The starting design was an antibody Fv modelled against a WD40 repeat domain-containing protein from Protofrankia, where it sat on a surface made mostly of loops. The structures and binding outcomes described here are all predictions, with no experimental measurements behind them.

The target sequence, possibly a single domain of the protein, was: MFVFSVAFSPDGHVLASGSYDGTIRLWDVTNRSDPHPVGDHLWVSSTTVRSVAFSPDGRTLASGSFDGTVRLWNVTDLSSPYPRNDSLTVHGDWVMSVAFSADGRTLATGSNDKTVRLWELRQPASAGS

The starting design was: VH: QVQLVQSGAEVKKPGASVKVSCKASGYTFERLDLHWVRQAPGQGLEWIGKIMIVFDDTHFNQKFEDRATLTVDRSTSTVYMELSSLRSEDTAVYYCAKLGYGALDYWGQGTTVTVSS VL: DIQMTQSPSSLSASVGDRVTITCRTSGNIYDMLAWYQQKPGKAPKLLIYNANNLADAVPSRFSGSGSGTDYTLTISSLQPEDFATYYCQHIDFDSSTFGGGTKVEIK

Structure prediction before any mutation:
Amino acid sequence: MFVFSVAFSPDGHVLASGSYDGTIRLWDVTNRSDPHPVGDHLWVSSTTVRSVAFSPDGRTLASGSFDGTVRLWNVTDLSSPYPRNDSLTVHGDWVMSVAFSADGRTLATGSNDKTVRLWELRQPASAGS
Amino acid sequence: QVQLVQSGAEVKKPGASVKVSCKASGYTFERLDLHWVRQAPGQGLEWIGKIMIVFDDTHFNQKFEDRATLTVDRSTSTVYMELSSLRSEDTAVYYCAKLGYGALDYWGQGTTVTVSS
Amino acid sequence: DIQMTQSPSSLSASVGDRVTITCRTSGNIYDMLAWYQQKPGKAPKLLIYNANNLADAVPSRFSGSGSGTDYTLTISSLQPEDFATYYCQHIDFDSSTFGGGTKVEIK
């Protein structure tokens, strides 16, 4: 399937990809000559994932999709990622881009609905990484 | 102002085909997937398939893969669903519905297809 | 494909009752679940998307909850216009499944 977006985790050890088929894949790229998948595909949308981004602390992954949804994932444990309960809602058209602020407290999302939205985020619970 | 307007009721004999249209307005037709769902009398909802219009990409419930076809006329913002080799159990109301927010947020009014000898 | 088990298939309730309807899935669907209301002779109407988000113009007495494989639609105080059939749905990239439906009837 076509891959539309890639992002490195802040420490450079994980690569996320967003795909045409509505999935995100995570890769361990600690050894750049021997990348390998981490866990199963994340099924994050009923349609194309256009953009992915890691938070600056690497604990959250954001995705923007062609159904207008933005989703956040707790990826502190890469073997068991799960959706966050943030009330990020939707754009009226394709979400083209997602990006975190430098302090990780804000998510910016841009869409073909001609808007840019800024969302204040709750910090994830402190857990061992 | 999102509207999905479907073609009128059809009566068909077993073995025939039916082609139901769904004309969309009030949104960017090509960018949002259009789904087809049916409901036999007294029964629940059954997903038939979808078309990702900008990509000309179709996906079907396995039950219908060999009999269902989705086509698009972009100039009229219309999707056509054709179901061939009709049987009496294909008697149902057929709906088109658009994808939005990971769900089917707007639905057509439905098209009754009756298959009887 | 994900299988969906919706329960109960029917229930009887009075105006003002709290009603809960459940949908269980055969695998984790990561909150990608919708709820619909359908009245006789009408197309379904979206109530809830992404498990817990209220669709536009839907009364606040409707709410969705759940995660993983277990999801619930709640009507906090049933009104006369809420007597209808309710469906859950999961949409994947190349497939979709509806629950079997729950008919909510006047007691």

Residues are numbered sequentially along each chain, and antibody residues are marked VH or VL. CDR-H1 reached the target's Asp93, Trp94 and Thr47, CDR-H2 gathered around its Tyr20, Phe66 and Trp94, and the backbone of CDR-H3 hydrogen-bonded to its Asp67. CDR-L1 and CDR-L3 together covered the target loop from Trp43 to Thr47, with CDR-L1 extending to Arg71, Trp73 and Pro83.

Round 1 put glutamate in place of VH Gly102 and was predicted to impair binding severely. The glycine backbone had hydrogen-bonded to the target's Asp67, whereas the variant could not be placed reliably on the target. A side chain here probably crowded a close approach, and an acidic one may also have repelled the aspartate.

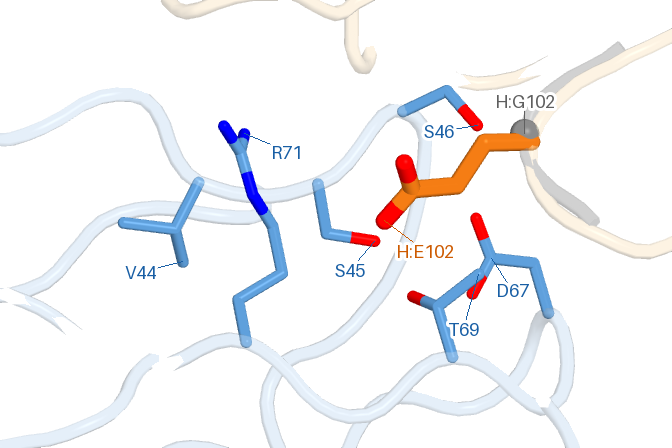
Glutamate in place of VH Gly102, overlaid on the earlier pose, with the old residue gray, the new one orange and target residues, including Ser46, Asp67 and Arg71, blue. Here and below, any dashes link polar atoms that lie close in one sampled model; some don't hold up in repeat predictions, and the text doesn't count them.

In round 2, tyrosine in place of VH Lys50 and arginine in place of VH Gly102 scored far below the starting design. The lysine had hydrogen-bonded to the backbone of the target's Ser46, and no dependable binding mode emerged for the variant. Neither substitution could be blamed alone, although poor results with both charges at VH 102 were consistent with a shortage of room.

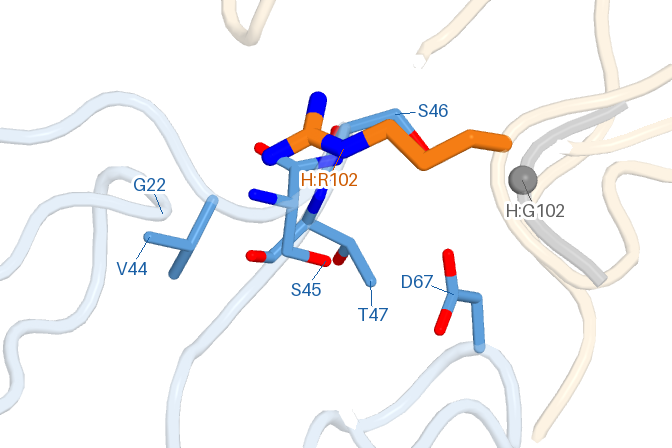
Arginine in place of VH Gly102, overlaid on the earlier pose beside the target's Ser46, Thr47 and Asp67.

Aspartate in place of VL Phe93, in round 3, gave a much poorer predicted binder. The ring had rested against the target's Tyr20, Asp21 and Thr47, and without it the position of the Fv was uncertain. The substitution presumably removed a broad packing surface while bringing a negative charge close to Asp21.

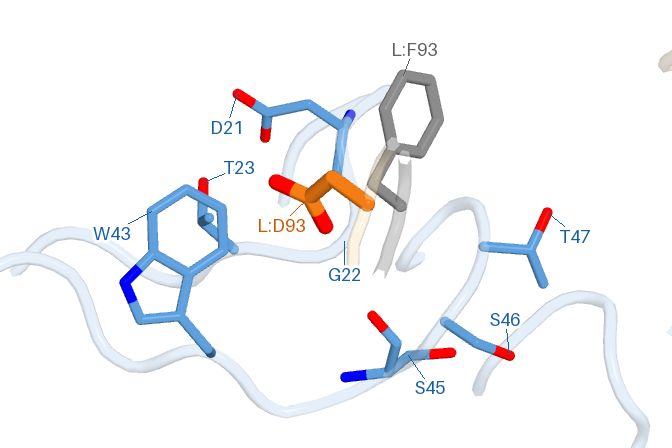
Aspartate in place of VL Phe93, overlaid on the earlier pose near the target's Asp21, Ser46 and Thr47.

Round 4 introduced serine in place of VH Phe55, which was predicted to be harmless but no real help. Phenylalanine had packed against the target's Tyr20 and Phe66. Serine instead hydrogen-bonded to Tyr20, while VH Arg31 gained contact with the target's Asn112. The new interactions may have offset the lost aromatic packing, and the starting design remained the best design so far.

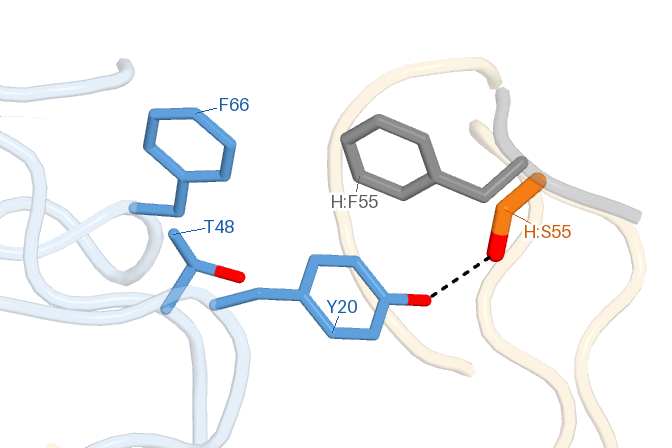
Serine in place of VH Phe55, with the target's Tyr20, Thr48 and Phe66.

Round 5 placed isoleucine at both VH Leu99 and VL Tyr30, and the predicted effect was negative. VH Ile99 kept leucine's contact with the target's Asp67 but lost that with Thr47. VL Ile30 preserved tyrosine's backbone hydrogen bond to the target's Arg71 and its packing against Trp73 and Pro83. Although contacts formed elsewhere, including a hydrogen bond from VL Asn50 to Arg71, VH Gly102 lost its bond to Asp67. Branching close to the backbone may have shifted CDR-H3, but the two substitutions were not tested separately.

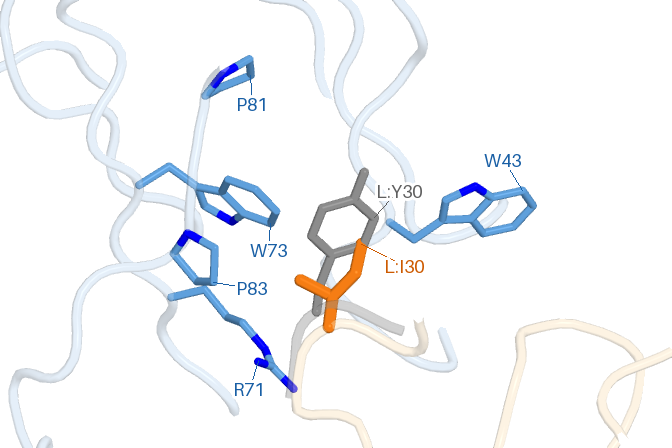
Isoleucine in place of VL Tyr30, with the target's Arg71, Trp73 and Pro83.

Arginine in place of VH Tyr101, in round 6, was predicted to improve binding and was carried forward. The main-chain hydrogen bond with the target's Asp67 survived, tyrosine's packing against Val90 was lost in this model, and VH Arg31 gained contact with the target's Asn112. A positive charge plausibly suited the neighbourhood of Asp67, though no salt bridge to it appeared.

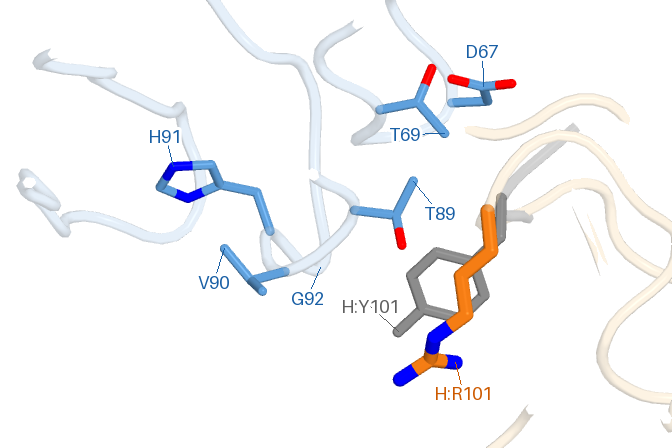
Arginine in place of VH Tyr101, with the target's Asp67, Thr69 and Val90.

With tyrosine in place of VH Asp33, the round 7 variant scored far below the best design so far. Aspartate had hydrogen-bonded to the target's Thr47, and the tyrosine variant yielded no trustworthy complex. A bulky ring probably could not fit where the short polar side chain had sat.

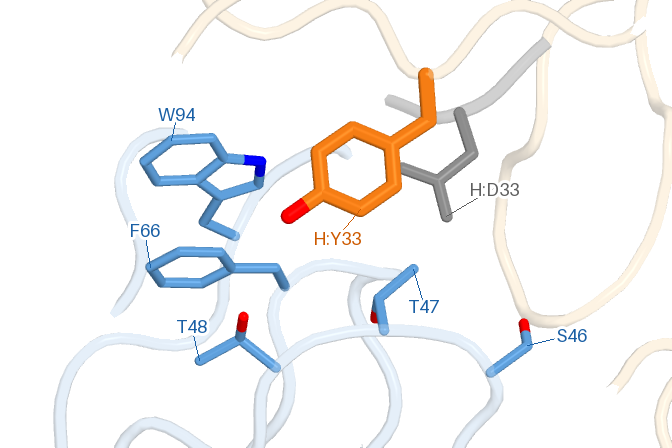
Tyrosine in place of VH Asp33, with the target's Thr47, Phe66 and Trp94.

Round 8 combined isoleucine in place of VH Leu32 with isoleucine in place of VL Tyr30, a pairing predicted to be very harmful. The leucine had only grazed the target's Phe66, Asp67 and Gly92, while the tyrosine had engaged its Arg71, Trp73 and Pro83. The variant's placement was too uncertain to reveal a cause. VL Ile30 had now appeared in two poorer designs, each time alongside another substitution.

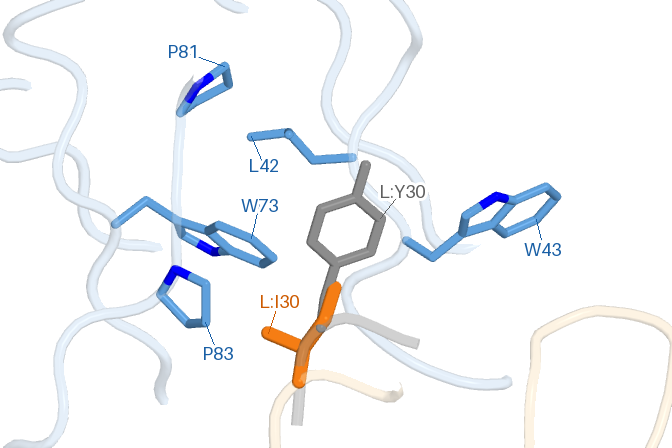
Isoleucine in place of VL Tyr30, with the target's Trp43, Trp73 and Pro83.

In round 9, aspartate in place of VH Gly100 and glutamate in place of VL Asp92 produced a far poorer predicted binder. Both positions made only marginal contact before and after, VH 100 near the target's Asp67 and VL 92 near its Ser46, so the contacts did not explain the drop. Repulsion from Asp67 and the loss of glycine's backbone freedom were possible contributors.

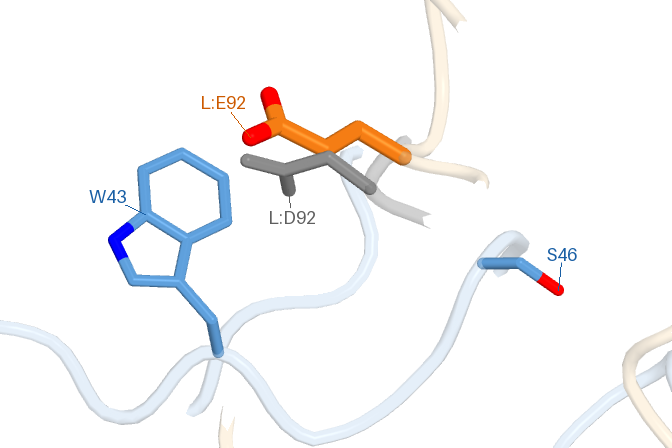
Glutamate in place of VL Asp92, with the target's Trp43 and Ser46.

Round 10 tried isoleucine in place of VH Phe55, and the predicted effect was strongly negative. The ring had lain among the target's Tyr20, Phe66 and Trp94, but the variant found no well-defined seat. Because serine had been tolerated in an earlier background, losing the ring seemed an insufficient explanation. Isoleucine's branched shape may have fitted badly among these flat aromatic side chains.

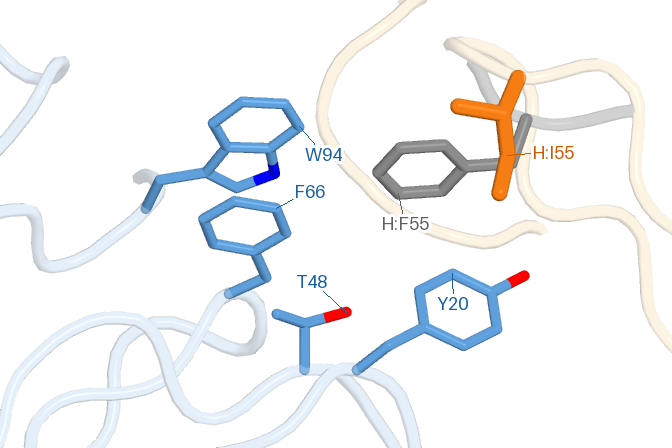
Isoleucine in place of VH Phe55, with the target's Tyr20, Phe66 and Trp94.

Lysine in place of VH Arg31, in round 11, was predicted to impair binding. Lysine retained the salt bridge to the target's Asp93 and the packing against Asp93 and Trp94, but lost the contact with Asn112 and the backbone hydrogen bond to Trp94. VH Asp33 also lost its bond to the target's Thr47. Conserving the charge was apparently not enough to keep CDR-H1 seated as before.

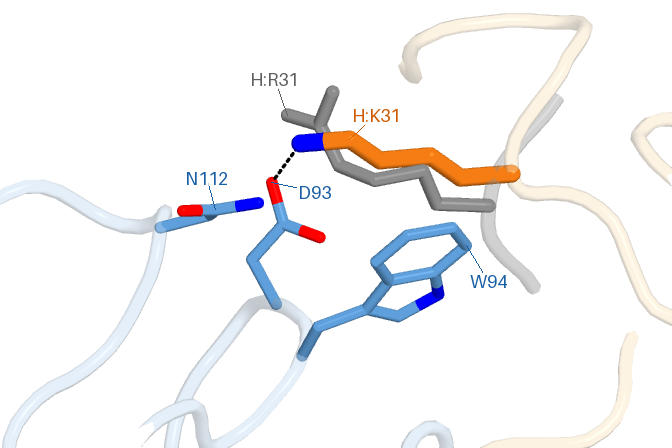
Lysine in place of VH Arg31, with the target's Asp93, Trp94 and Asn112.

Round 12 put threonine in place of VH Arg31, and the variant scored above the best design so far, replacing it. Threonine exchanged the salt bridge with the target's Asp93 for a hydrogen bond and gave up Asn112, while keeping both the packing and the backbone hydrogen bond with Trp94. Read alongside the lysine result, this suggested that backbone placement mattered more here than charge. A short side chain may also have lost less freedom on binding.

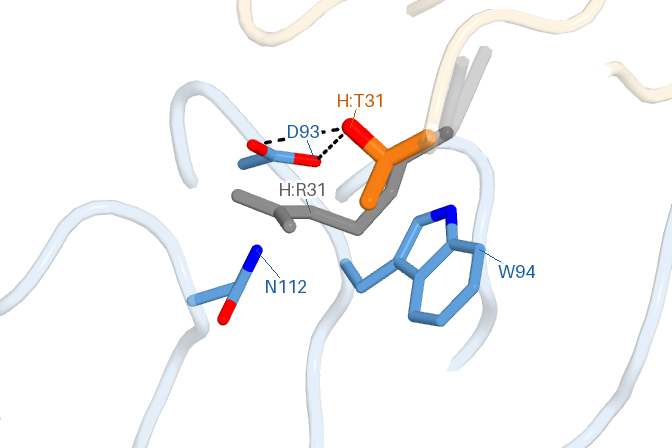
Threonine in place of VH Arg31, with the target's Asp93, Trp94 and Asn112.

In round 13, leucine in place of VL Met32 and serine in place of VL Asp92 gave a better predicted binder, and both were kept. Leucine maintained methionine's packing against the target's Val44 and Ser45 and also reached Arg71. Serine, like the aspartate, merely brushed the target's Ser46, but the neighbouring VL Phe93 gained a main-chain hydrogen bond with that residue. The benefit could have come from fuller packing, a better-settled CDR-L3 or both.

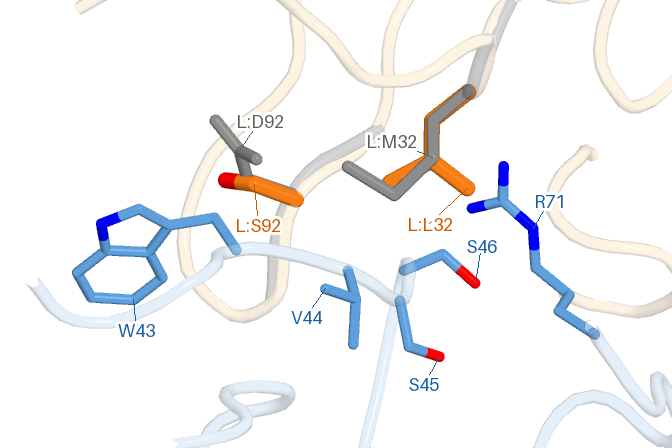
Leucine in place of VL Met32 and serine in place of VL Asp92, with the target's Val44, Ser45, Ser46 and Arg71.

Phenylalanine in place of VH Arg101, in round 14, was predicted to be harmful. Arginine by then lay against the target's Val90 as well as bonding to the Asp67 backbone. Phenylalanine did the same and added contact with Thr69. Elsewhere, VH Thr31 gained packing against the target's Asp93, but VH Tyr27 lost its hydrogen bond and packing there, and VH Leu99 lost contact with the target's Ser46. These losses, or the missing charge, may have outweighed the added packing.

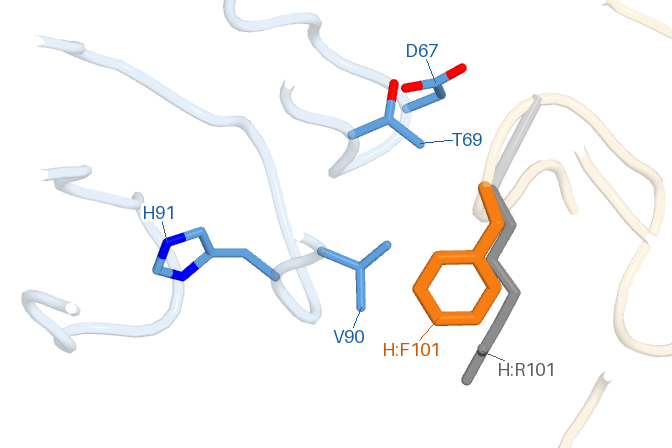
Phenylalanine in place of VH Arg101, with the target's Asp67, Thr69 and Val90.

Round 15 put lysine in place of VH Arg101 and scored about level with the best design so far, so arginine stayed. Lysine reproduced the main-chain bond with the target's Asp67 and the packing against Val90. This supported the inference that the position favored a flexible, positively charged side chain over an aromatic one.

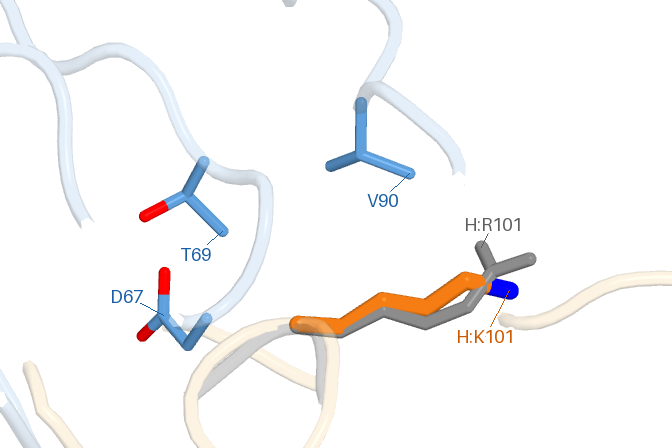
Lysine in place of VH Arg101, with the target's Asp67, Thr69 and Val90.

The best design overall was that of round 13, which carried VH Thr31, VH Arg101, VL Leu32 and VL Ser92. It was a far better predicted binder than the starting design, and its interface was modelled with confidence.

Its sequence was: VH: QVQLVQSGAEVKKPGASVKVSCKASGYTFETLDLHWVRQAPGQGLEWIGKIMIVFDDTHFNQKFEDRATLTVDRSTSTVYMELSSLRSEDTAVYYCAKLGRGALDYWGQGTTVTVSS VL: DIQMTQSPSSLSASVGDRVTITCRTSGNIYDLLAWYQQKPGKAPKLLIYNANNLADAVPSRFSGSGSGTDYTLTISSLQPEDFATYYCQHISFDSSTFGGGTKVEIK

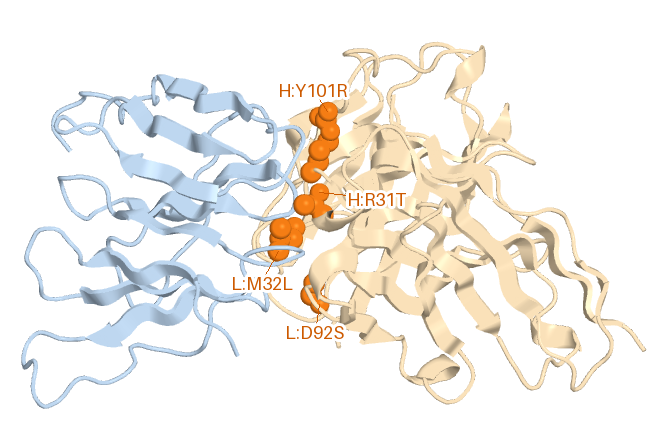
The whole final complex, with the target pale blue, the Fv pale orange and the side chains that differ from the starting design as orange spheres.

Taken together, the predictions favored a binder whose backbone hydrogen-bonded to the target: VH 101 and 102 to Asp67, VH 31 to Trp94, VL 30 to Arg71 and VL 93 to Ser46. Among side chains, they favored a small polar threonine at VH 31, a short aspartate over tyrosine at VH 33, arginine or lysine at VH 101, glycine at VH 102 and a phenylalanine ring at VL 93. Leucine at VL 32 and serine at VL 92 were favored as a pair, and VH 55 could meet the target's Tyr20 with either phenylalanine or serine. The predictions argued against long side chains at VH 102, an acid at VL 93, lysine at VH 31, isoleucine at VH 55 and aromatic rings at VH 101. Less firmly, since the evidence came from paired substitutions, they favored leaving VH Leu32, Lys50, Leu99 and Gly100 and VL Tyr30 unchanged.